# Antibody variants against a helix end of a Hymenobacter XRE regulator

The antibody Fv reviewed here covers a small patch of an XRE family transcriptional regulator from Hymenobacter: the end of one helix, the loop that follows it and the start of the next helix. Small side chains and accessible backbone form the middle of the patch, with an arginine on either side. Nothing here has been measured: the structures and all changes in binding are computed predictions.

Target sequence: MLTAPATPLPAYDQAQVDKRFLVELDRLLQAGAFTSYREWGLTLGVNPNYVAAIAAGRYHCNLKLLYDTVRHFPGCDFNYVVFGSAIYARPEPKEAPKRALGRRTKAPIST

Starting design: VH: EVQLVESGGGLVQPKGSLKLSCAASGFTFSDYAMNWVRQAPGKGLEWVARIYYKSKNYVTYYADSVKDRFTISRDDSQSMLYLQMNNLKTEDTAMYYCVRNGFSYWGQGTSVTVSS VL: DIQMTQSPASLSASVGETVTITCRASGNIDGAVAWFQQKQGKSPQLLVYNANTLADGVPSRFSGSGSGTQYSLKINSLQPEDFGSYYCQHNETDSSTFGGGTKLEIK

In silico complex, binder last:
């Protein structure tokens, strides 16, 4: 996928990386990689509320979070999250998935 | 658009066998766990079986009511899900739904009637 | 396996009323509950997942709540199109369990 991009890569855009990360987490949830964002968080050893915080713009998808997600859930598409539609035929998200915007019922994010 | 189309239902005698198929389109079938869910006439929903994808070694799980009689399988190259049903009983009479994991997408169902 | 006990089995209400359907899990499921609507002769449709997150296209008069073993679906200001059957569901890696269902009839 990365060997011959069709167009030059755009400048890094943290907001788009965040949106694509949430899209990819929702896809993994639907696919059956994990059964809940709580399971995702517990597997990585992170606060599950990071999903809602990223959706709200209070936190960002960083490299460690993405790396650990791919490490534990190998179906996670690292290239889509980082590079987006410039080299991958998945649409750029307009907004975070509604599934990532669930109510907070857990402890506050401890960053 | 995501589509799931079941086929292979029909009338069958007790202890008989039947194989259901589900043709999937509009998504990357090989990325998703897939399920069968059934509903007896006038009754509630009952999950039947699930099959995972390649990176989970295609592991399968079954409801106790169908274990050892039903086999779920998939063909990722053809985007097909299957349910082989053996030693059928009258209580297996139901509408059978093909369901993509996440449960947002359901087929229209195929009807199975087990009767003497 | 986790068992889901749904109540009531049936319910009658008038347009404009608010109704609540409940589901009790036999063990703590930490909000891993979904709710479905099924109209006569149709496939089920996802309404709510993760206890309180609305699925795409679902009107805001639907809401989910609960924690631990007790979960509820609330329908505010009932509309004529809301009648039908409702099911709660819990998923695990190796299983899926539906509640017994609630038939909602509009007076």
């Amino acid at each position: 996928m990365l060997t011959a991009p069709a167009t030059p890569l755009p400048a890094y855009d943290q907001a788009q990386v965040d949106k694509r990360f949430l899209v990819e987490l929702d896809r993994l949830l639907q696919a059956g990689a994990f059964t809940s964002y709580r399971e995702w968080g517990l597997t990585l050893g992170v606060n599950p509320n990071y999903v809602a915080a990223i959706a709200a713009g209070r936190y960002h998808c960083n490299l460690k979070l993405l790396y650990d997600t791919v490490r534990h859930f190998p179906g996670c598409d690292f290239n889509y999250v980082v590079f987006g539609s410039a080299i991958y035929a998945r649409p750029e998200p307009k907004e975070a998935p509604k599934r990532a915007l669930g109510r907070r019922t857990k402890a506050p994010i401890s960053t | 658009e995501v589509q799931l189309v079941e086929s292979g239902g029909g009338l069958v005698q007790p202890k008989g066998s039947l194989k259901l198929s589900c043709a999937a389109s509009g998504f990357t079938f090989s990325d998703y766990a897939m399920n069968w869910v059934r509903q007896a006439p006038g009754k509630g929903l009952e999950w039947v079986a699930r099959i995972y994808y390649k990176s989970k070694n295609y592991v399968t799980y079954y409801a106790d009511s169908v274990k050892d009689r039903f086999t779920i399988s998939r063909d990722d190259s053809q985007s097909m899900l299957y349910l082989q049903m053996n030693n059928l009983k009258t209580e297996d009479t139901a509408m059978y739904y093909c369901v993509r994991n996440g449960f947002s997408y359901w087929g229209q169902g195929t009807s199975v009637t087990v009767s003497s | 396996d986790i068992q889901m006990t749904q109540s009531p089995a049936s319910l009658s209400a008038s347009v404009g009323e608010t109704v609540t359907i409940t589901c009790r899990a036999s063990g703590n499921i930490d909000g891993a509950v979904a709710w479905f609507q099924q109209k006569q002769g149709k496939s089920p449709q996802l309404l709510v997942y993760n206890a309180n997150t609305l699925a795409d296209g679902v009107p805001s008069r639907f809401s989910g709540s609960g924690s631990g073993t007790q979960y509820s679906l609330k329908i505010n200001s009932l509309q004529p199109e809301d009648f039908g059957s409702y099911y709660c569901q819990h998923n695990e890696t190796d299983s899926s369990t539906f509640g017994g269902g609630t038939k909602l009839e509009i007076k």

Binder residues carry H: for the heavy chain or L: for the light chain, and target residues have no prefix. Numbering runs sequentially along each chain, without an antibody numbering scheme.

In the starting model, the heavy-chain CDR loops surround Q30 and A31 at the helix end and G32 and A33 in the loop. At the edges, H:D31 forms a salt bridge with R27, and L:D30 forms one with R38. Each variant is made from the best design so far and compared with it.

## 1. H:N101Q

H:N101, in CDR-H3, hydrogen-bonds to the backbone of Q30 and packs against A31. Glutamine keeps the amide but adds a methylene.

The mutation is predicted to be strongly deleterious and is dropped. The variant has no reliable bound model, so its contacts are unknown. A hydrogen bond to a helix backbone leaves little freedom in distance, and the longer side chain probably overshoots.

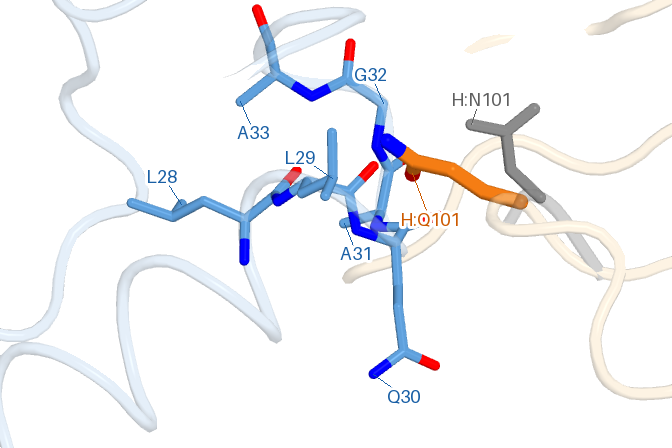
H:N101Q beside target residues L28 to A33, with the old side chain in gray, the new one in orange and the target in blue. Throughout, dashed lines are the polar contacts of just the one model drawn; some don't hold up in repeat predictions, and the text doesn't count them.

## 2. H:Y53I and H:R100Y

H:Y53, in CDR-H2, hydrogen-bonds to the backbone of A33, while H:R100, in CDR-H3, only grazes Q30. The mutations replace the ring with a branched aliphatic group and the positive charge with a ring.

This variant comes out far behind in the prediction, and neither change is kept. No convincing complex emerges. Isoleucine may fit the target loop poorly, or tyrosine may disturb the base of CDR-H3, but the two effects cannot be separated.

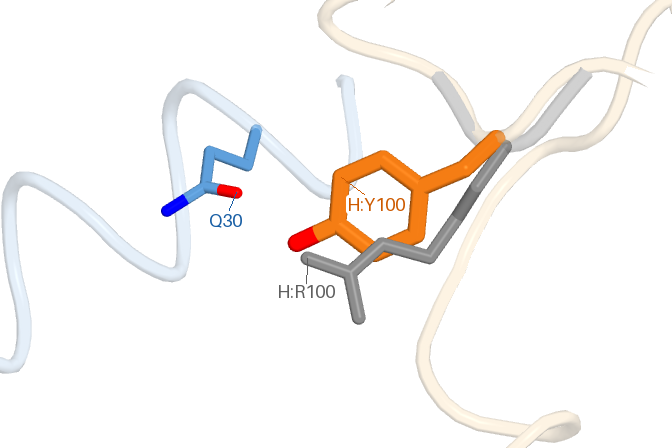
H:R100Y shown with target residue Q30.

## 3. H:D31E and H:G102R

H:D31, in CDR-H1, pairs with R27, and H:G102, in CDR-H3, makes a backbone-to-backbone hydrogen bond with Q30. The acid becomes longer, and the glycine gains a large charged side chain.

The pair underperforms badly in silico, leaving the starting design in place. The placement of the antibody becomes uncertain. Arginine could be hard to accommodate where two backbones meet, although this variant alone cannot assign the loss to either mutation.

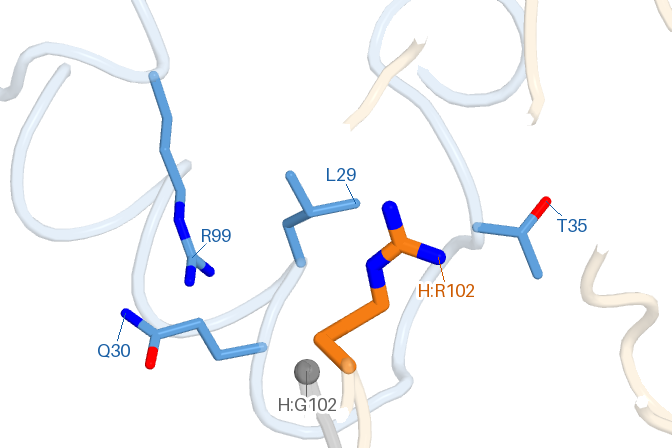
H:G102R with target residues L29, Q30, T35 and R99.

## 4. H:S104T and L:N91T

H:S104, in CDR-H3, brushes Q30, and L:N91, in CDR-L3, has no consistent contact with the target. Both become threonine, which is polar and beta-branched.

Together they are predicted to be beneficial, and the variant becomes the best design so far. H:T104 still only brushes Q30, and L:T91 makes no lasting contact, so these contacts do not explain the gain. An indirect effect on loop shape is possible, from either mutation or both.

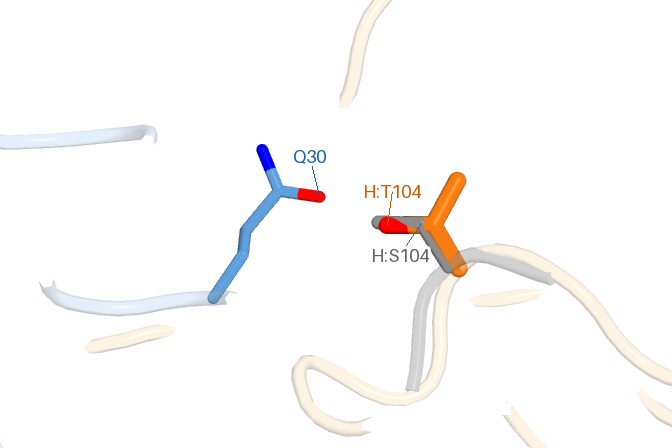
H:S104T next to target residue Q30.

## 5. H:D31E

In the best design so far, H:D31 makes only glancing contact with R27 and A31. Glutamate, now introduced alone, carries the same charge one methylene further out.

The variant outperforms its parent in silico, and the mutation is carried forward. H:E31 forms a salt bridge with R27, the antibody shifts, and H:N101 regains its packing against A31. The extra reach probably lets the acid meet the arginine while the central loops sit well. This also points to H:G102R as the problem in variant 3, though the background differs.

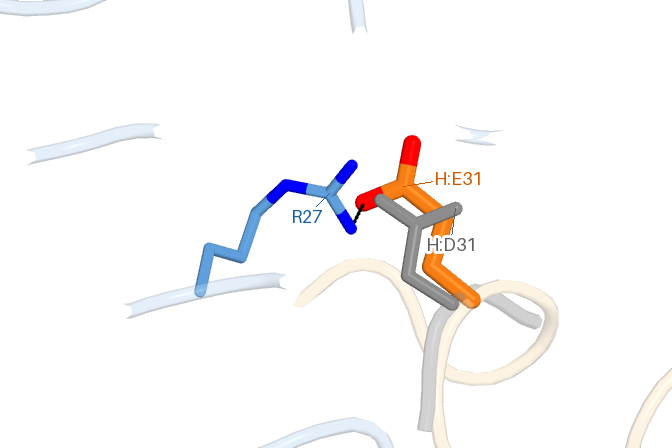
H:D31E and target residue R27.

## 6. H:E31T and L:N52E

H:E31 holds the salt bridge with R27, whereas L:N52, in CDR-L2, has no regular partner on the target. The mutations remove an acid from the heavy chain and add one to the light chain.

The prediction puts this variant far behind, and both are discarded. It yields no trustworthy complex. Threonine is short and neutral and cannot form the salt bridge, which is a plausible cause, but the new light-chain charge may also contribute.

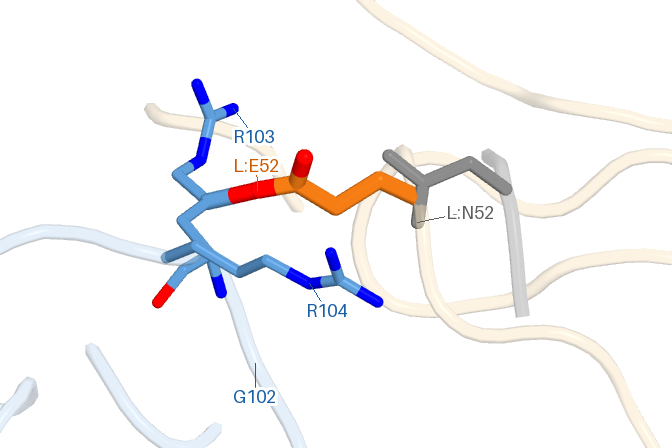
L:N52E with target residues G102, R103 and R104.

## 7. L:D30I

L:D30, in CDR-L1, pairs with R38 in the starting model but has no stable target contact in the best design so far. Isoleucine replaces its charge with a hydrophobic branch.

The change is predicted to be strongly deleterious and is not retained. L:I30 does pack against R38, and the antibody moves on the target. The new contact may draw it into a poorer position, or the acid may have offered a useful longer-range attraction to the arginine. An added contact does not guarantee better predicted binding.

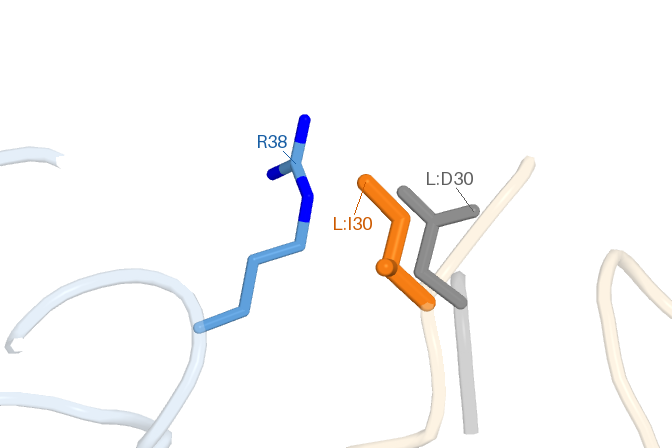
L:D30I alongside target residue R38.

## 8. H:Y53F and H:N101P

H:Y53 now packs against A31 as well as bonding to the backbone of A33. H:N101 bonds to the backbone of Q30 and also rests on A31. Phenylalanine removes the tyrosine hydroxyl, and proline replaces the amide with a rigid ring.

In silico, the variant underperforms by a wide margin and is set aside. Its binding position is unresolved. Proline cannot donate a hydrogen bond and constrains CDR-H3, making it a reasonable suspect given the sensitivity seen in variant 1. The pair does not isolate it, however.

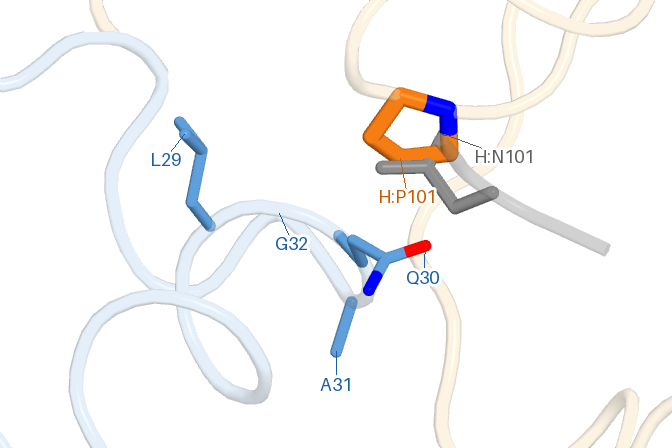
H:N101P with target residues L29, Q30, A31 and G32.

## 9. H:K56A and L:A32V

H:K56, in CDR-H2, lies against A33, and L:A32, in CDR-L1, makes no persistent target contact. The first is trimmed to a methyl group and the second is enlarged.

This combination comes out far behind in the prediction, so both original residues stay. There is no dependable bound structure to inspect. Shortening the lysine may uncover A33, while valine could crowd neighboring antibody loops, and either might account for the loss.

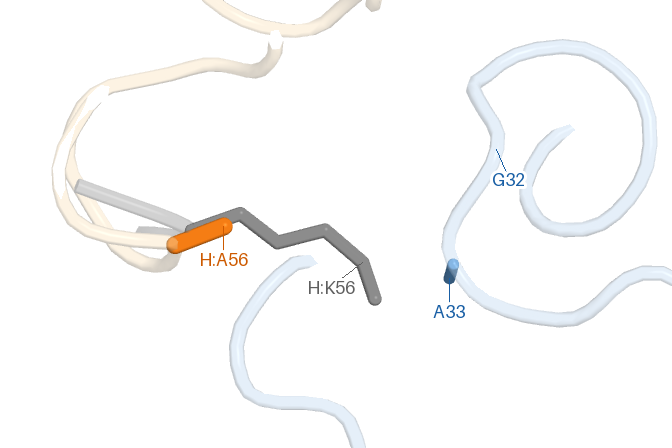
H:K56A near target residues G32 and A33.

## 10. H:Y53F

H:Y53 packs against A31 and hydrogen-bonds to the backbone of A33. This time the hydroxyl is removed with no accompanying mutation.

The mutation is predicted to be beneficial and joins the best design so far. The antibody shifts, and H:F53 lies against G32 and A33 without the hydrogen bond. Such small residues offer a shallow surface that suits a flat ring, which may settle more easily with no hydroxyl to satisfy. The result also implicates H:N101P in variant 8, which has the same parent.

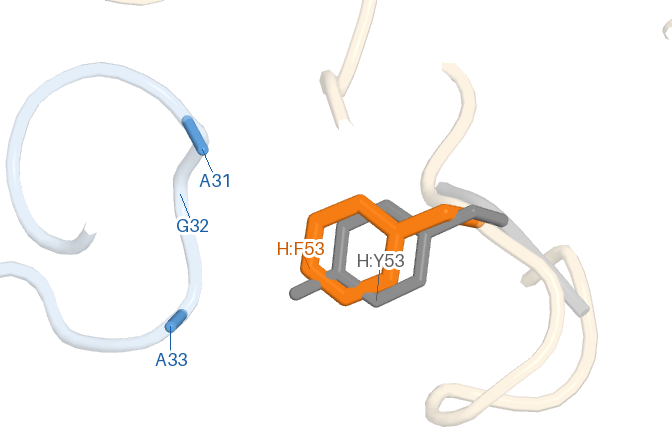
H:Y53F with target residues A31, G32 and A33.

## 11. H:Y32R and H:S55A

H:Y32, in CDR-H1, rests on Q30 and A31, and H:S55, in CDR-H2, makes marginal contact with P74. The ring becomes a flexible cation, and the serine loses its hydroxyl.

The variant underperforms severely in silico and is not taken further. No well-defined complex is found. Arginine would remove the aromatic cover from the helix end and bring positive charge near R27, though a contribution from H:S55A cannot be excluded.

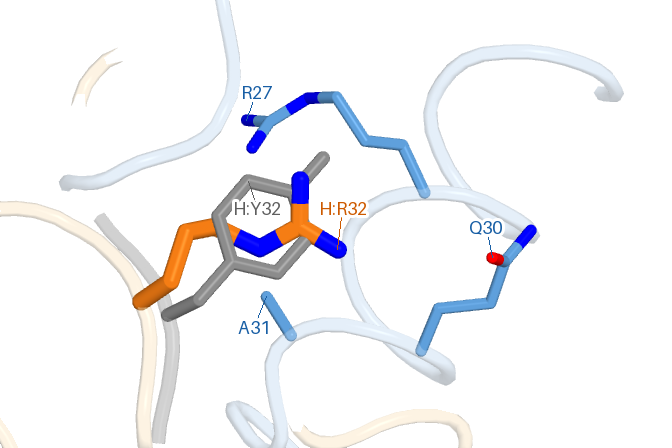
H:Y32R with target residues R27, Q30 and A31.

## 12. H:Y32N

The same tyrosine, packed against Q30 and A31, is changed alone to a small, neutral amide.

This mutation is predicted to be strongly deleterious, and tyrosine stays. The model cannot place the antibody with any certainty. Since no charge is introduced, loss of the broad packing surface is the simplest explanation that fits both substitutions at this position.

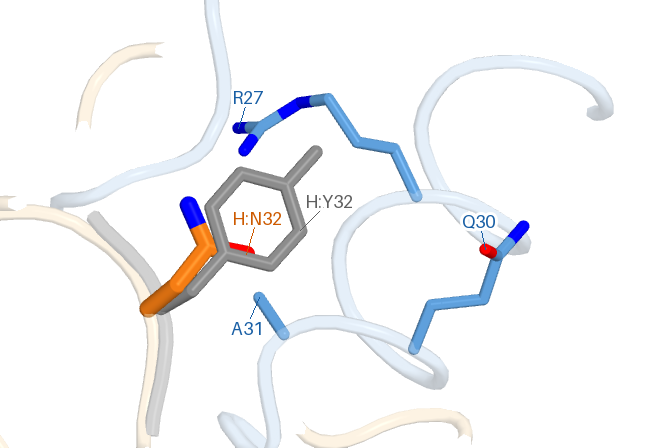
H:Y32N with target residues R27, Q30 and A31.

## 13. H:G102W

H:G102 bonds to Q30 backbone to backbone. Tryptophan puts the largest side chain where there was none.

The variant falls far behind in the prediction, and glycine is retained. No credible bound arrangement results. As with arginine in variant 3, bulk probably prevents the backbones from approaching, or the loop may need a conformation that glycine adopts most readily.

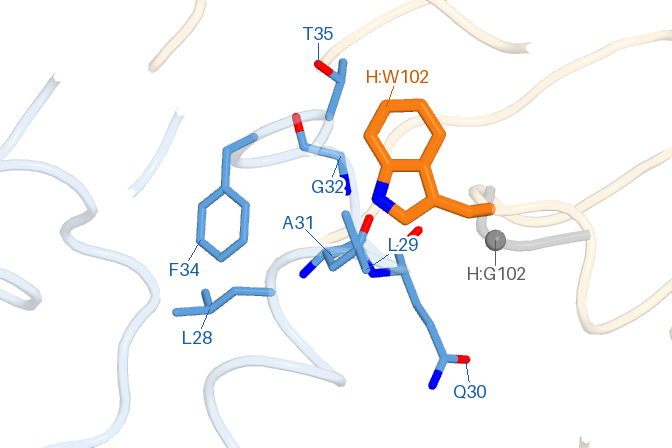
H:G102W among target residues L28 to G32, F34 and T35.

## 14. L:T91N

L:T91 has no sustained contact with the target. This mutation restores the starting asparagine while leaving H:T104 in place.

It is predicted to be roughly neutral, and the best design so far keeps threonine. The antibody shifts, but L:N91 finds no regular target partner either. This suggests that H:S104T supplied the gain in variant 4, with the caveat that other mutations have been added since.

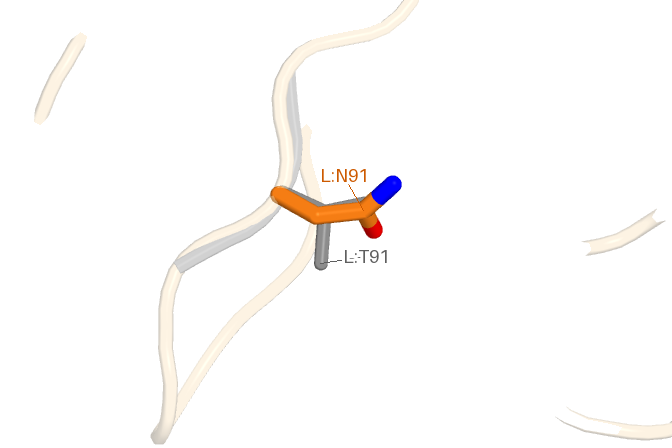
L:T91N, with no target residue close enough to be drawn.

## 15. H:A33I

H:A33, in CDR-H1, forms a backbone-to-backbone hydrogen bond with A31. Isoleucine replaces its methyl with a larger, branched group.

The predicted effect is strongly deleterious, so alanine stays. The variant lacks a reliable bound model. Isoleucine has the backbone atoms for the same bond, but its side chain probably keeps the loop too far from the helix end.

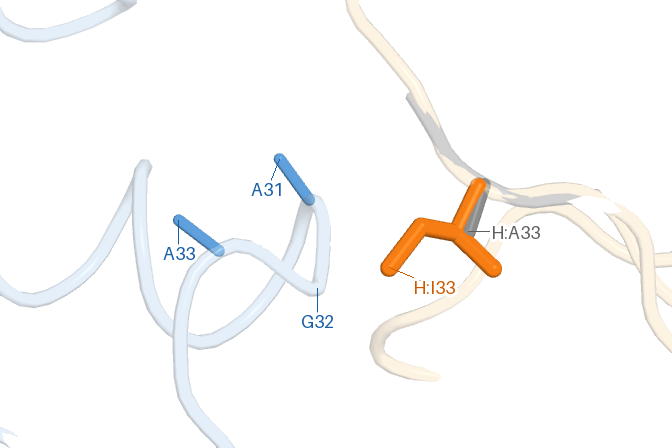
H:A33I beside target residues A31, G32 and A33.

## The best design and what the target wants

The best design overall is variant 10, carrying H:D31E, H:Y53F, H:S104T and L:N91T. It comes out far ahead of the starting design in the prediction, although confidence in its modelled interface is only moderate.

Final design: VH: EVQLVESGGGLVQPKGSLKLSCAASGFTFSEYAMNWVRQAPGKGLEWVARIYFKSKNYVTYYADSVKDRFTISRDDSQSMLYLQMNNLKTEDTAMYYCVRNGFTYWGQGTSVTVSS VL: DIQMTQSPASLSASVGETVTITCRASGNIDGAVAWFQQKQGKSPQLLVYNANTLADGVPSRFSGSGSGTQYSLKINSLQPEDFGSYYCQHTETDSSTFGGGTKLEIK

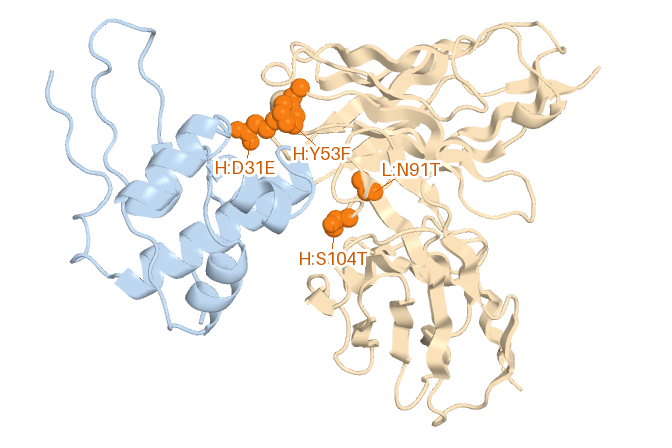
The whole final complex, with the target in pale blue, the binder in pale orange and the side chains that differ from the start as orange spheres.

The predictions favor a close fit to the target backbone from Q30 to A33. That fit appears to need small residues at H:A33 and H:G102, whose backbones bond to A31 and Q30, and the short amide of H:N101. Around them, the models prefer aromatic cover, with H:Y32 over Q30 and A31 and phenylalanine at H:53 over G32 and A33.

At the edge, glutamate at H:31 is favored for reaching R27, and threonine at H:104 probably helps indirectly. The final model also has H:Y52 against G32, H:K56 packing on A33 and bonding to its backbone, and framework residue L:Y49 packing on and hydrogen-bonding to D26. None of these three is tested alone. L:91 accepts either threonine or asparagine.

The predictions argue against adding bulk where the backbones meet, lengthening H:N101, removing the ring of H:Y32, or replacing the acid at L:30 with a hydrophobic group like isoleucine near R38.